# Shaping a minibinder against a Sporomusa DUF4376 protein

A histidine, able both to stack and to hydrogen-bond, shares a target helix with a tyrosine and a phenylalanine. Nearby strands and loops complete this site on a DUF4376 domain-containing protein from Sporomusa.

The target sequence, possibly one domain of the protein: MVKYLAHYNADTGTIQGFYSSGLHRDIPSPTLEITAEQHADYFARGQNHRVIDGVWTYVEPEGPTLDERKNNLRAAINVERDRREQGGFVYAGKQFDSDATSVIRINAAVNTAVSAILAETEFAVNWTAADNTTVPLDAQGLLGLSAALAQHSNTQHVRARDLKEQLEEAETAEELVEVETLLEEWKAEA

The starting helical minibinder, of 93 residues: SSSEEEEEEIEELIELIRFGILDVEFQLRKGRASSLARIEETLEAIRDLLRQLRESGGDEEEYRELLREYRRLRRRYEVLRARIRRRRRRRRQ

Co-folded model of the target and the binder:
Amino acid sequence: MVKYLAHYNADTGTIQGFYSSGLHRDIPSPTLEITAEQHADYFARGQNHRVIDGVWTYVEPEGPTLDERKNNLRAAINVERDRREQGGFVYAGKQFDSDATSVIRINAAVNTAVSAILAETEFAVNWTAADNTTVPLDAQGLLGLSAALAQHSNTQHVRARDLKEQLEEAETAEELVEVETLLEEWKAEA
Amino acid sequence: SSSEEEEEEIEELIELIRFGILDVEFQLRKGRASSLARIEETLEAIRDLLRQLRESGGDEEEYRELLREYRRLRRRYEVLRARIRRRRRRRRQ
Repeated sequence: MVKYLAHYNADTGTIQGFYSSGLHRDIPSPTLEITAEQHADYFARGQNHRVIDGVWTYVEPEGPTLDERKNNLRAAINVERDRREQGGFVYAGKQFDSDATSVIRINAAVNTAVSAILAETEFAVNWTAADNTTVPLDAQGLLGLSAALAQHSNTQHVRARDLKEQLEEAETAEELVEVETLLEEWKAEA
Repeated sequence: SSSEEEEEEIEELIELIRFGILDVEFQLRKGRASSLARIEETLEAIRDLLRQLRESGGDEEEYRELLREYRRLRRRYEVLRARIRRRRRRRRQ
């Protein structure tokens, strides 16, 4: 009768190869006799079986390590920070854009407003809000817009830093779930 | 009956060929120089079993399928062997 054999590492139980008396002459030790169905199942289930105490055993593949989960979560926190930073802000009861182009335009306008103040000349601009309405701003109004943008950006960076500090201190899966929960709550905020 | 015994022997032969095919695929994915002798041994055994299967009068389509798999694995083995021999020659020079 032809036998199917799994050769395994005696210390770890990991499968090193498969042999059969119908195919191979020299069969290394140790081995465990298996069925053709067990052999096929090994490949069908991701090659995760081990021999443990002489028993053909399926071992669930490990999920990401704690460190891998931390790395993924750190990146997700940064993505949410950037999304919120670039997602607009409120000034004087109106929503304004804070994408990279809008930030450049605000900074350029600040330079002009400061020059006008120093030269004691008039400055006025009609700034387009996120709803496409215009908001008339003098030099002080534009400086206020710029200050609100800076506060908005700082808020997002402080929130992300606080989450990342808690993340770096996490030593257990339960502590990581707490950080994941806080991130999901942040994502759900208006 | 002898007809049932012949069918059982054909089925066992097919099972053993498929076992060998999976073993060769496993070893080829590792691609190690230490696996070459094992792969060759298994391929030669599969060839002999395929000859026996053809002579047994089993299902012709199943025989052709297994032969195609064997030929595919043989080609992969020859590529691997050639690659390993080139690496060894470079080290010796």

All structures and binding effects here are computed, not measured. Each round mutates the parent sequence, meaning the best design so far.

## Round 1: L16M and F19K

Q: The starting binder has no reliable pose, hence no contacts to assign. What do L16M and F19K do on its first helix?

A: The pair is predicted to be deleterious and is dropped. Neither design settles on the target, so contacts cannot explain the difference.

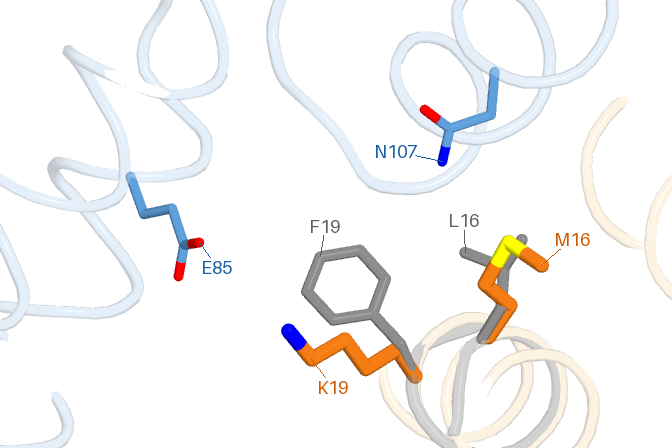
F19K and L16M near target E85 and N107, with the old binder laid onto the new pose; old side chains are gray, new ones orange and target residues blue. Here and below, any dashes link polar atoms that lie close in one sampled model; the text counts only contacts that most of the models share.

## Round 2: R38Y

Q: What happens when R38Y replaces an arginine on the second helix of this still unplaced binder?

A: The modelled interface improves greatly, and R38Y is kept. Binder Y38 hydrogen-bonds to the backbone of target F18 and packs against target Y19 and H24. A rigid ring tipped with a hydroxyl probably anchors the helix better than a flexible, charged chain.

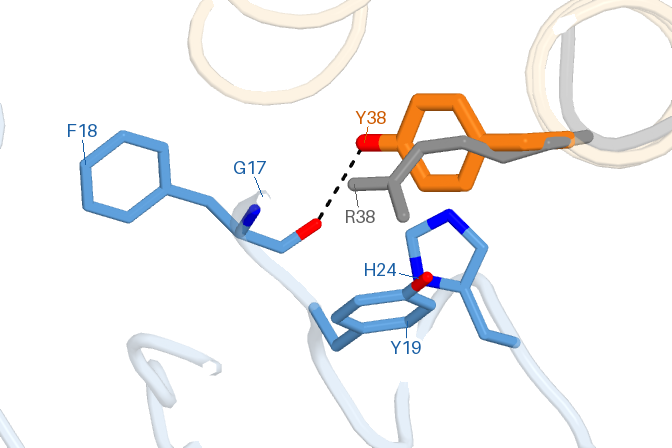
R38Y with target G17, F18, Y19 and H24.

## Round 3: L16S and E41D

Q: Binder L16 rests on target V2, G22 and L23, while binder E41 lies against target H24 and hydrogen-bonds to the R25 backbone. What follows from shortening both, with L16S and E41D?

A: The variant badly underperforms in silico and has no dependable pose. Serine may lose hydrophobic cover and aspartate may lack reach, but their effects cannot be separated.

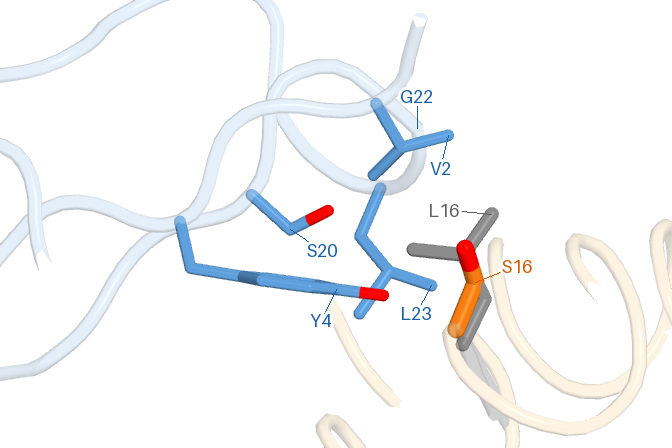
L16S with target V2, Y4, S20, G22 and L23.

## Round 4: G20N and L22A

Q: Binder G20 grazes target L23, and binder L22 packs against target H39 and F43. How do G20N and L22A fare?

A: Together they are predicted to be beneficial, and both are kept. Binder N20 brushes target S20, L23 and H24, while A22 retains only target F43. Binder E15 loses target Y4, and binder L16 loses target G22. These thinner contacts do not explain the gain.

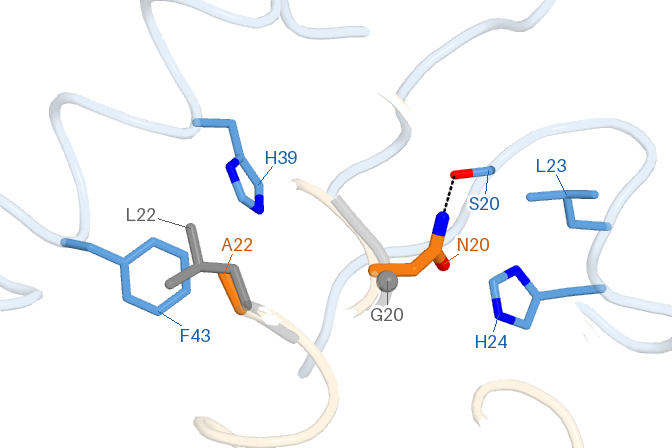
L22A and G20N with target S20, L23, H24, H39 and F43.

## Round 5: F19I and A45G

Q: Binder F19 sits against target Y4 and H39, and binder A45 hardly reaches target L23. What comes of F19I with A45G?

A: The modelled interface improves markedly, and both mutations join the parent sequence. Binder I19 adds target A36 to the ring's contacts, binder E15 regains its hydrogen bond to target Y4, and G45 remains marginal. The branched side chain may fit these surroundings better, though A45G could also contribute.

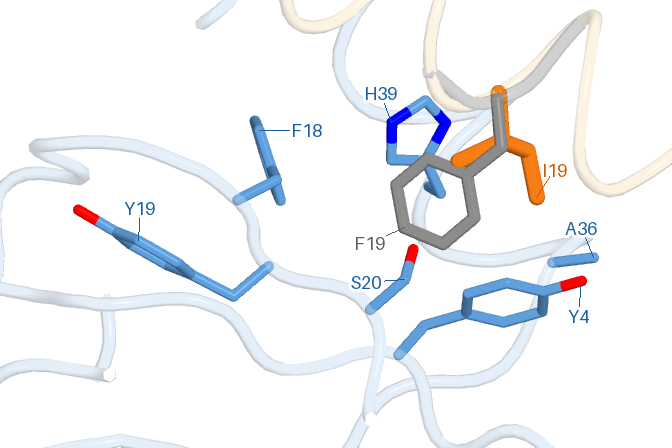
F19I with target Y4, F18, Y19, S20, A36 and H39.

## Round 6: D23S

Q: Binder D23 packs against target F18 and H39 and hydrogen-bonds to the latter. What does D23S change?

A: It is predicted to be neutral and is not adopted. Serine gives up the packing but keeps the bond, and binder E15 now also leans on target Y4. A small polar group seems sufficient, even without a charge.

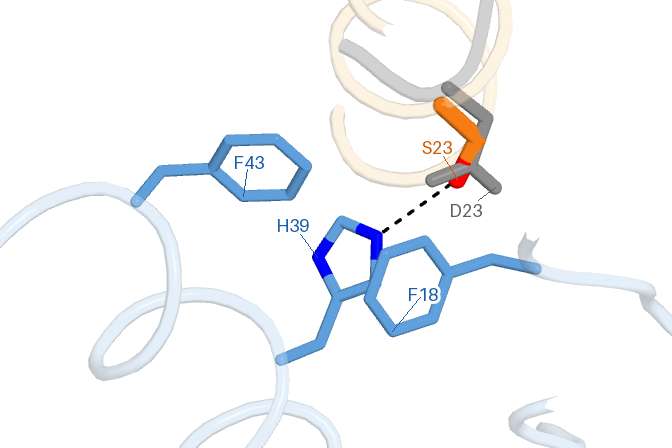
D23S with target F18, H39 and F43.

## Round 7: K30R

Q: Binder K30 hydrogen-bonds to the backbone of target Q16. How does K30R compare?

A: The modelled interface is essentially unchanged, so lysine stays. Arginine bonds to the backbones of target I15 and Q16, while binder F26 slips off target F18. Either long, basic side chain apparently serves these backbone carbonyls.

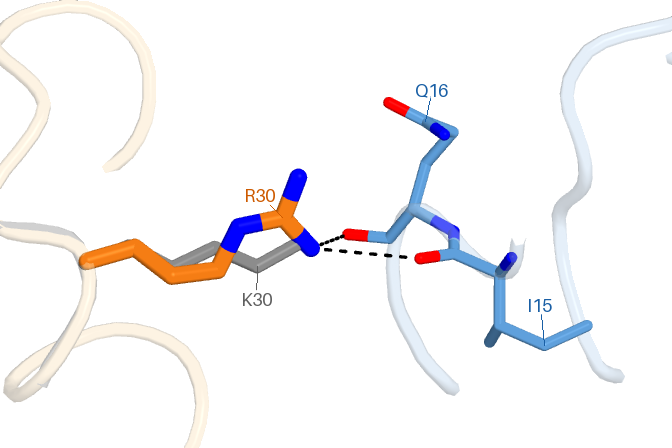
K30R with target I15 and Q16.

## Round 8: I19F and R88Q

Q: Binder I19 touches target Y4, A36 and H39, whereas R88, on the binder's third helix, has no lasting target contact. What do I19F and R88Q bring?

A: This variant underperforms in silico and is set aside. Binder F19 contacts target Y4, F18, Y19 and H39, and Q88 stays unengaged. Binder F26 loses target G17, and binder Y38 stops packing on target F18. The ring may disturb its neighbours in this background, although R88Q cannot be excluded.

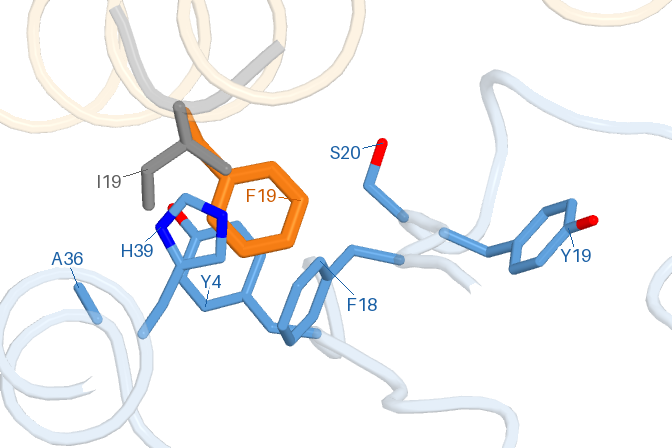
I19F with target Y4, F18, Y19, S20, A36 and H39.

## Round 9: F26L and K30R

Q: Binder F26 spans target G17, F18, Y42, F43 and Q47, and binder K30 bonds to the target Q16 backbone. What is the effect of F26L with K30R?

A: The pair is predicted to be neutral, leaving the parent sequence in place. Binder L26 holds only target F18 and F43, R30 again reaches the target I15 and Q16 backbones, and binder Y38 loses its packing on target F18. Covering the two phenylalanines may be enough, at least alongside arginine.

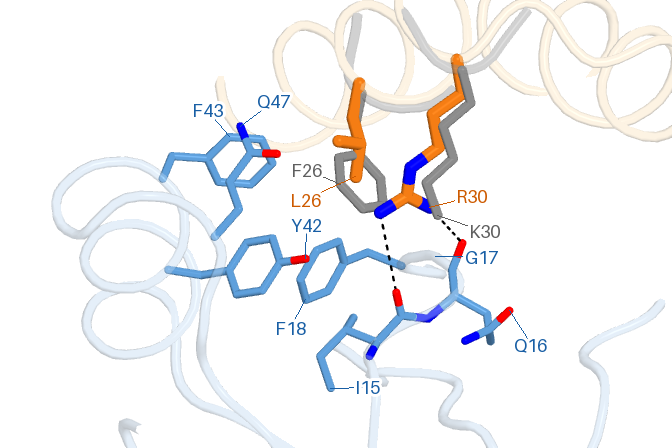
F26L and K30R with target I15, Q16, G17, F18, Y42, F43 and Q47.

## Round 10: I19L and D23F

Q: Binder I19 meets target Y4, A36 and H39, and binder D23 touches target F18 and bonds to H39. Where do I19L and D23F lead?

A: The modelled interface deteriorates sharply. Leucine keeps isoleucine's partners, and binder F23 packs against target F18, Y19 and H39 but cannot supply the hydrogen bond. Binder F26 and Y38 also shed contacts. Bulk replacing a polar group is the likelier cause, though it is not isolated.

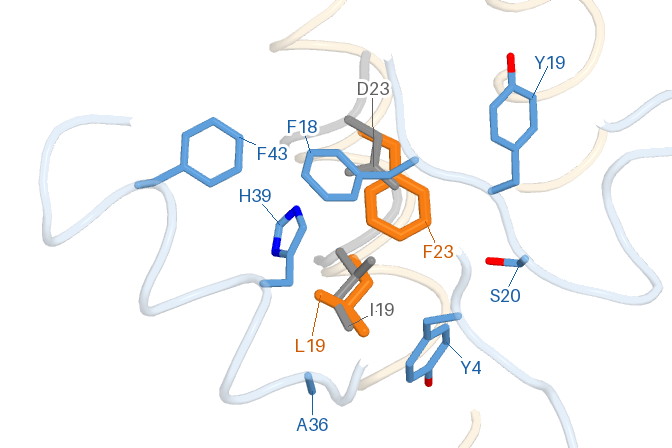
D23F and I19L with target Y4, F18, Y19, S20, A36, H39 and F43.

## Round 11: I19F and D23S

Q: Binder I19 still lies on target Y4, A36 and H39, with binder D23 against target F18 and bonded to H39. What if I19F and D23S come together?

A: The combination outperforms the parent sequence in silico and replaces it. Binder F19 spreads over target Y4, F18, Y19, S20 and H39, while S23 preserves the bond to H39. Binder E15 gains packing on target Y4 as binder L16 loses it, and binder Y38 no longer packs on target F18.

D23S alone is neutral, and I19F loses ground in round 8, beside aspartate and with R88Q. Serine plausibly makes room for the ring one helical turn away.

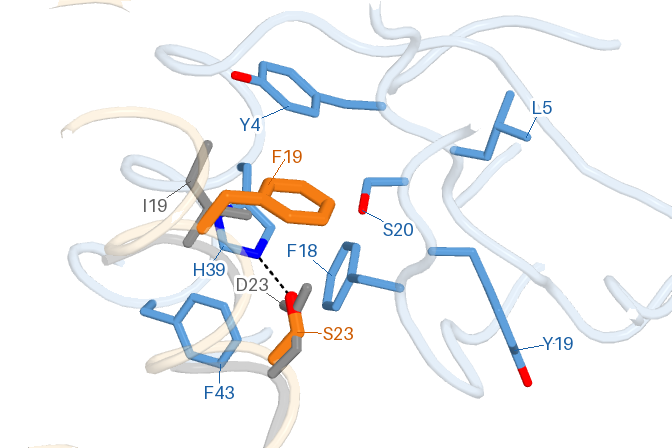
I19F and D23S with target Y4, L5, F18, Y19, S20, H39 and F43.

## Round 12: E12R and F19L

Q: Binder E12 skims target Y4, and binder F19 covers target Y4, F18, Y19, S20 and H39. How do E12R and F19L perform?

A: They are predicted to be deleterious. Binder R12 rests on target M1, and L19 touches target Y4, A36 and H39. Losing the ring's reach along target F18 to S20 may be the cost, but the charge reversal could matter too.

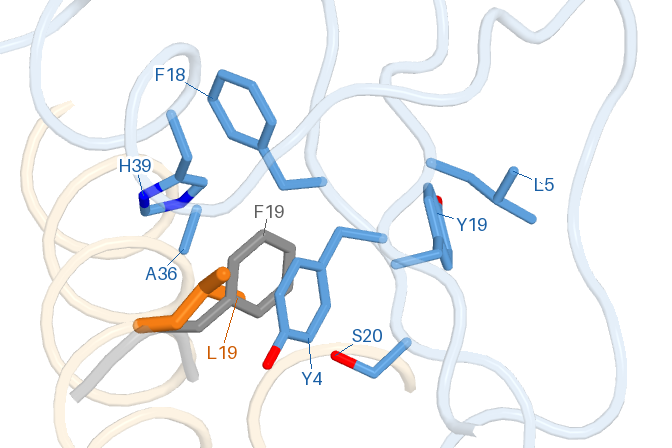
F19L with target Y4, L5, F18, Y19, S20, A36 and H39.

## Round 13: S23K

Q: Binder S23 hydrogen-bonds to target H39. What happens with S23K?

A: The modelled interface deteriorates severely, leaving no trustworthy pose. Lysine is probably too long, or its positive charge unwelcome, where short serine and aspartate both fit.

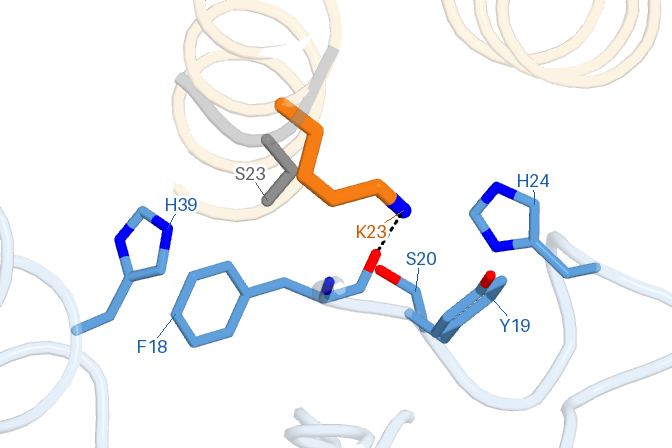
S23K with target F18, Y19, S20, H24 and H39.

## Round 14: F19Q and K30Y

Q: Binder F19 nestles among target Y4, F18, Y19, S20 and H39, and binder K30 bonds to the target Q16 backbone. What do F19Q and K30Y do?

A: The design underperforms heavily in silico and cannot be placed with confidence. Glutamine brings a polar amide into largely aromatic surroundings, and tyrosine removes a flexible, charged donor. Either could be responsible.

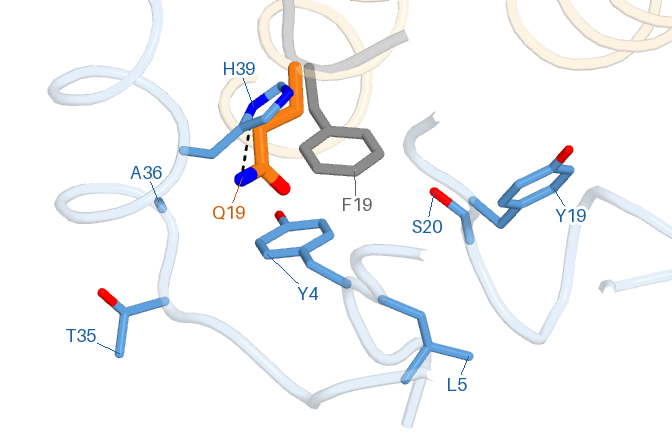
F19Q with target Y4, L5, Y19, S20, T35, A36 and H39.

## Round 15: E41F and T42M

Q: Binder E41 packs on target H24 and bonds to the R25 backbone, while binder T42 bonds to target H24. How does the loop receive E41F and T42M?

A: The pair is predicted to be strongly deleterious, and no clear pose remains. Both mutations remove side-chain oxygens, suggesting that hydrophobic bulk cannot replace hydrogen bonds at this target loop.

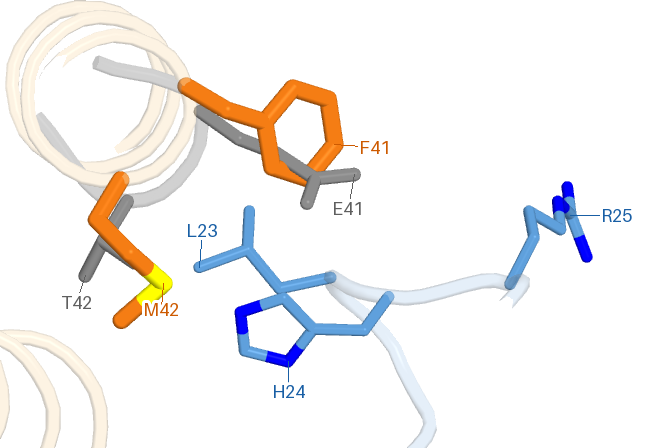
E41F and T42M with target L23, H24 and R25.

## Round 16: T42Y and L49M

Q: Binder T42 bonds to target H24, and binder L49 has only a glancing contact with target L23. What results from T42Y and L49M?

A: The modelled interface deteriorates. The binder's new Y42 bonds to the target F18 backbone and packs on target Y19 and H24, while M49 makes no steady contact. Binder Y38 loses that same backbone bond and shifts from target H24 toward P28, and binder E41 releases target R25. The new tyrosine seems to displace the existing anchor.

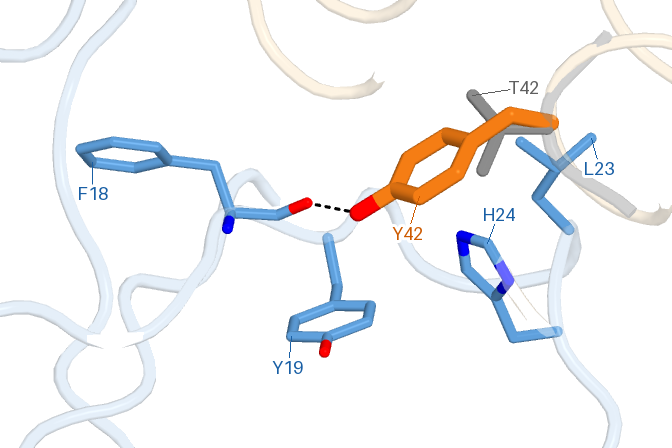
T42Y with target F18, Y19, L23 and H24.

## Round 17: F19H and N20H

Q: Binder F19 contacts target Y4, F18, Y19, S20 and H39, and binder N20 now hydrogen-bonds to target S20. What about F19H with N20H?

A: A large deleterious effect is predicted. Binder H19 packs on target Y4 and H39 and bonds to H39, while binder H20 keeps the bond to target S20 and adds L23. However, binder E15 loses target Y4 and position 19 leaves the target F18 to S20 stretch, losses that the new contacts apparently cannot offset.

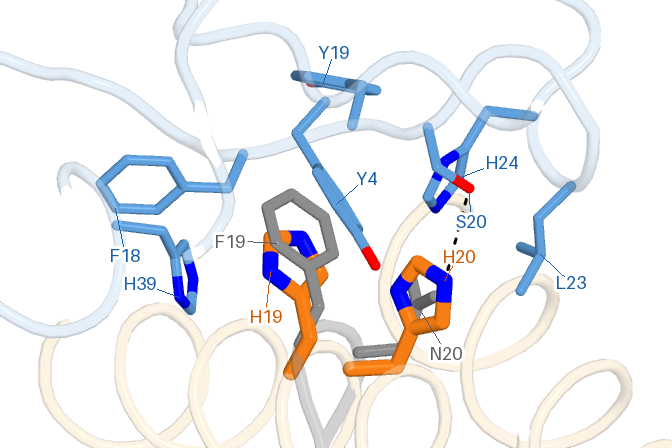
F19H and N20H with target Y4, F18, Y19, S20, L23, H24 and H39.

## Round 18: E15F and E41W

Q: Binder E15 packs on target Y4 and A36 and bonds to Y4; binder E41 lies on target H24 and bonds to the R25 backbone. How do E15F and E41W compare?

A: They underperform by a wide margin in silico. Binder F15 keeps the packing without the hydrogen bond, and W41 trades glutamate's contacts for a bond to the target L23 backbone. Losing the carboxylates as acceptors probably hurts, though neither is tested alone.

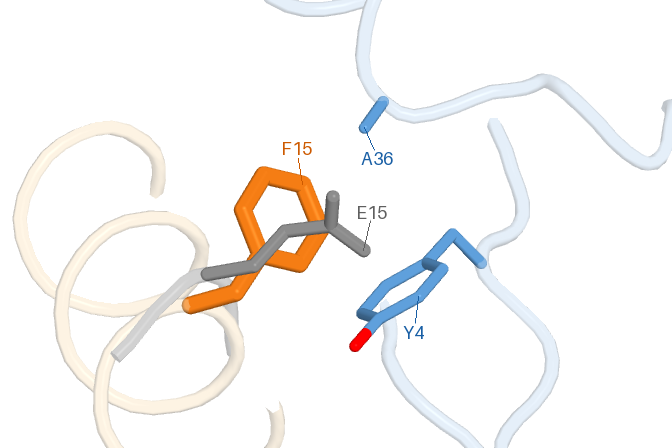
E15F with target Y4 and A36.

## What the target wants

The best design comes from round 11 and far outperforms the start in silico, with a confidently modelled interface. It carries G20N, L22A, D23S, R38Y and A45G, with F19 restored.

Its sequence: SSSEEEEEEIEELIELIRFNIASVEFQLRKGRASSLAYIEETLEGIRDLLRQLRESGGDEEEYRELLREYRRLRRRYEVLRARIRRRRRRRRQ

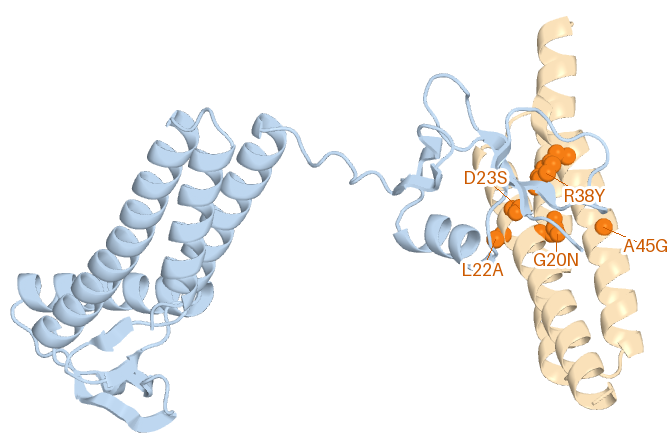
The final complex, with the target pale blue, the binder pale orange and side chains that differ from the start as orange spheres.

On the binder's first helix, the predictions favor a hydrophobic residue at 19 against target Y4 and H39, preferably phenylalanine when serine occupies 23. Position 23 suits a short polar partner for target H39. Position 26 offers phenylalanine, or leucine alongside R30, to target F18 and F43. Position 30 takes lysine or arginine, joining Q27 at the target Q16 backbone. Binder E15 and N20 bond to target Y4 and S20, while binder L16 and A22 cover target V2 and F43.

On the second helix, the predictions favor tyrosine at 38, bonded to the target F18 backbone, with glutamate at 41 and threonine at 42 engaging the target loop at H24 and R25.

They disfavor long or bulky residues at binder position 23 and, on the evidence of paired mutations, polar residues at 19, a competing tyrosine at 42, and hydrophobic bulk in place of the hydrogen bonds at 15, 41 and 42.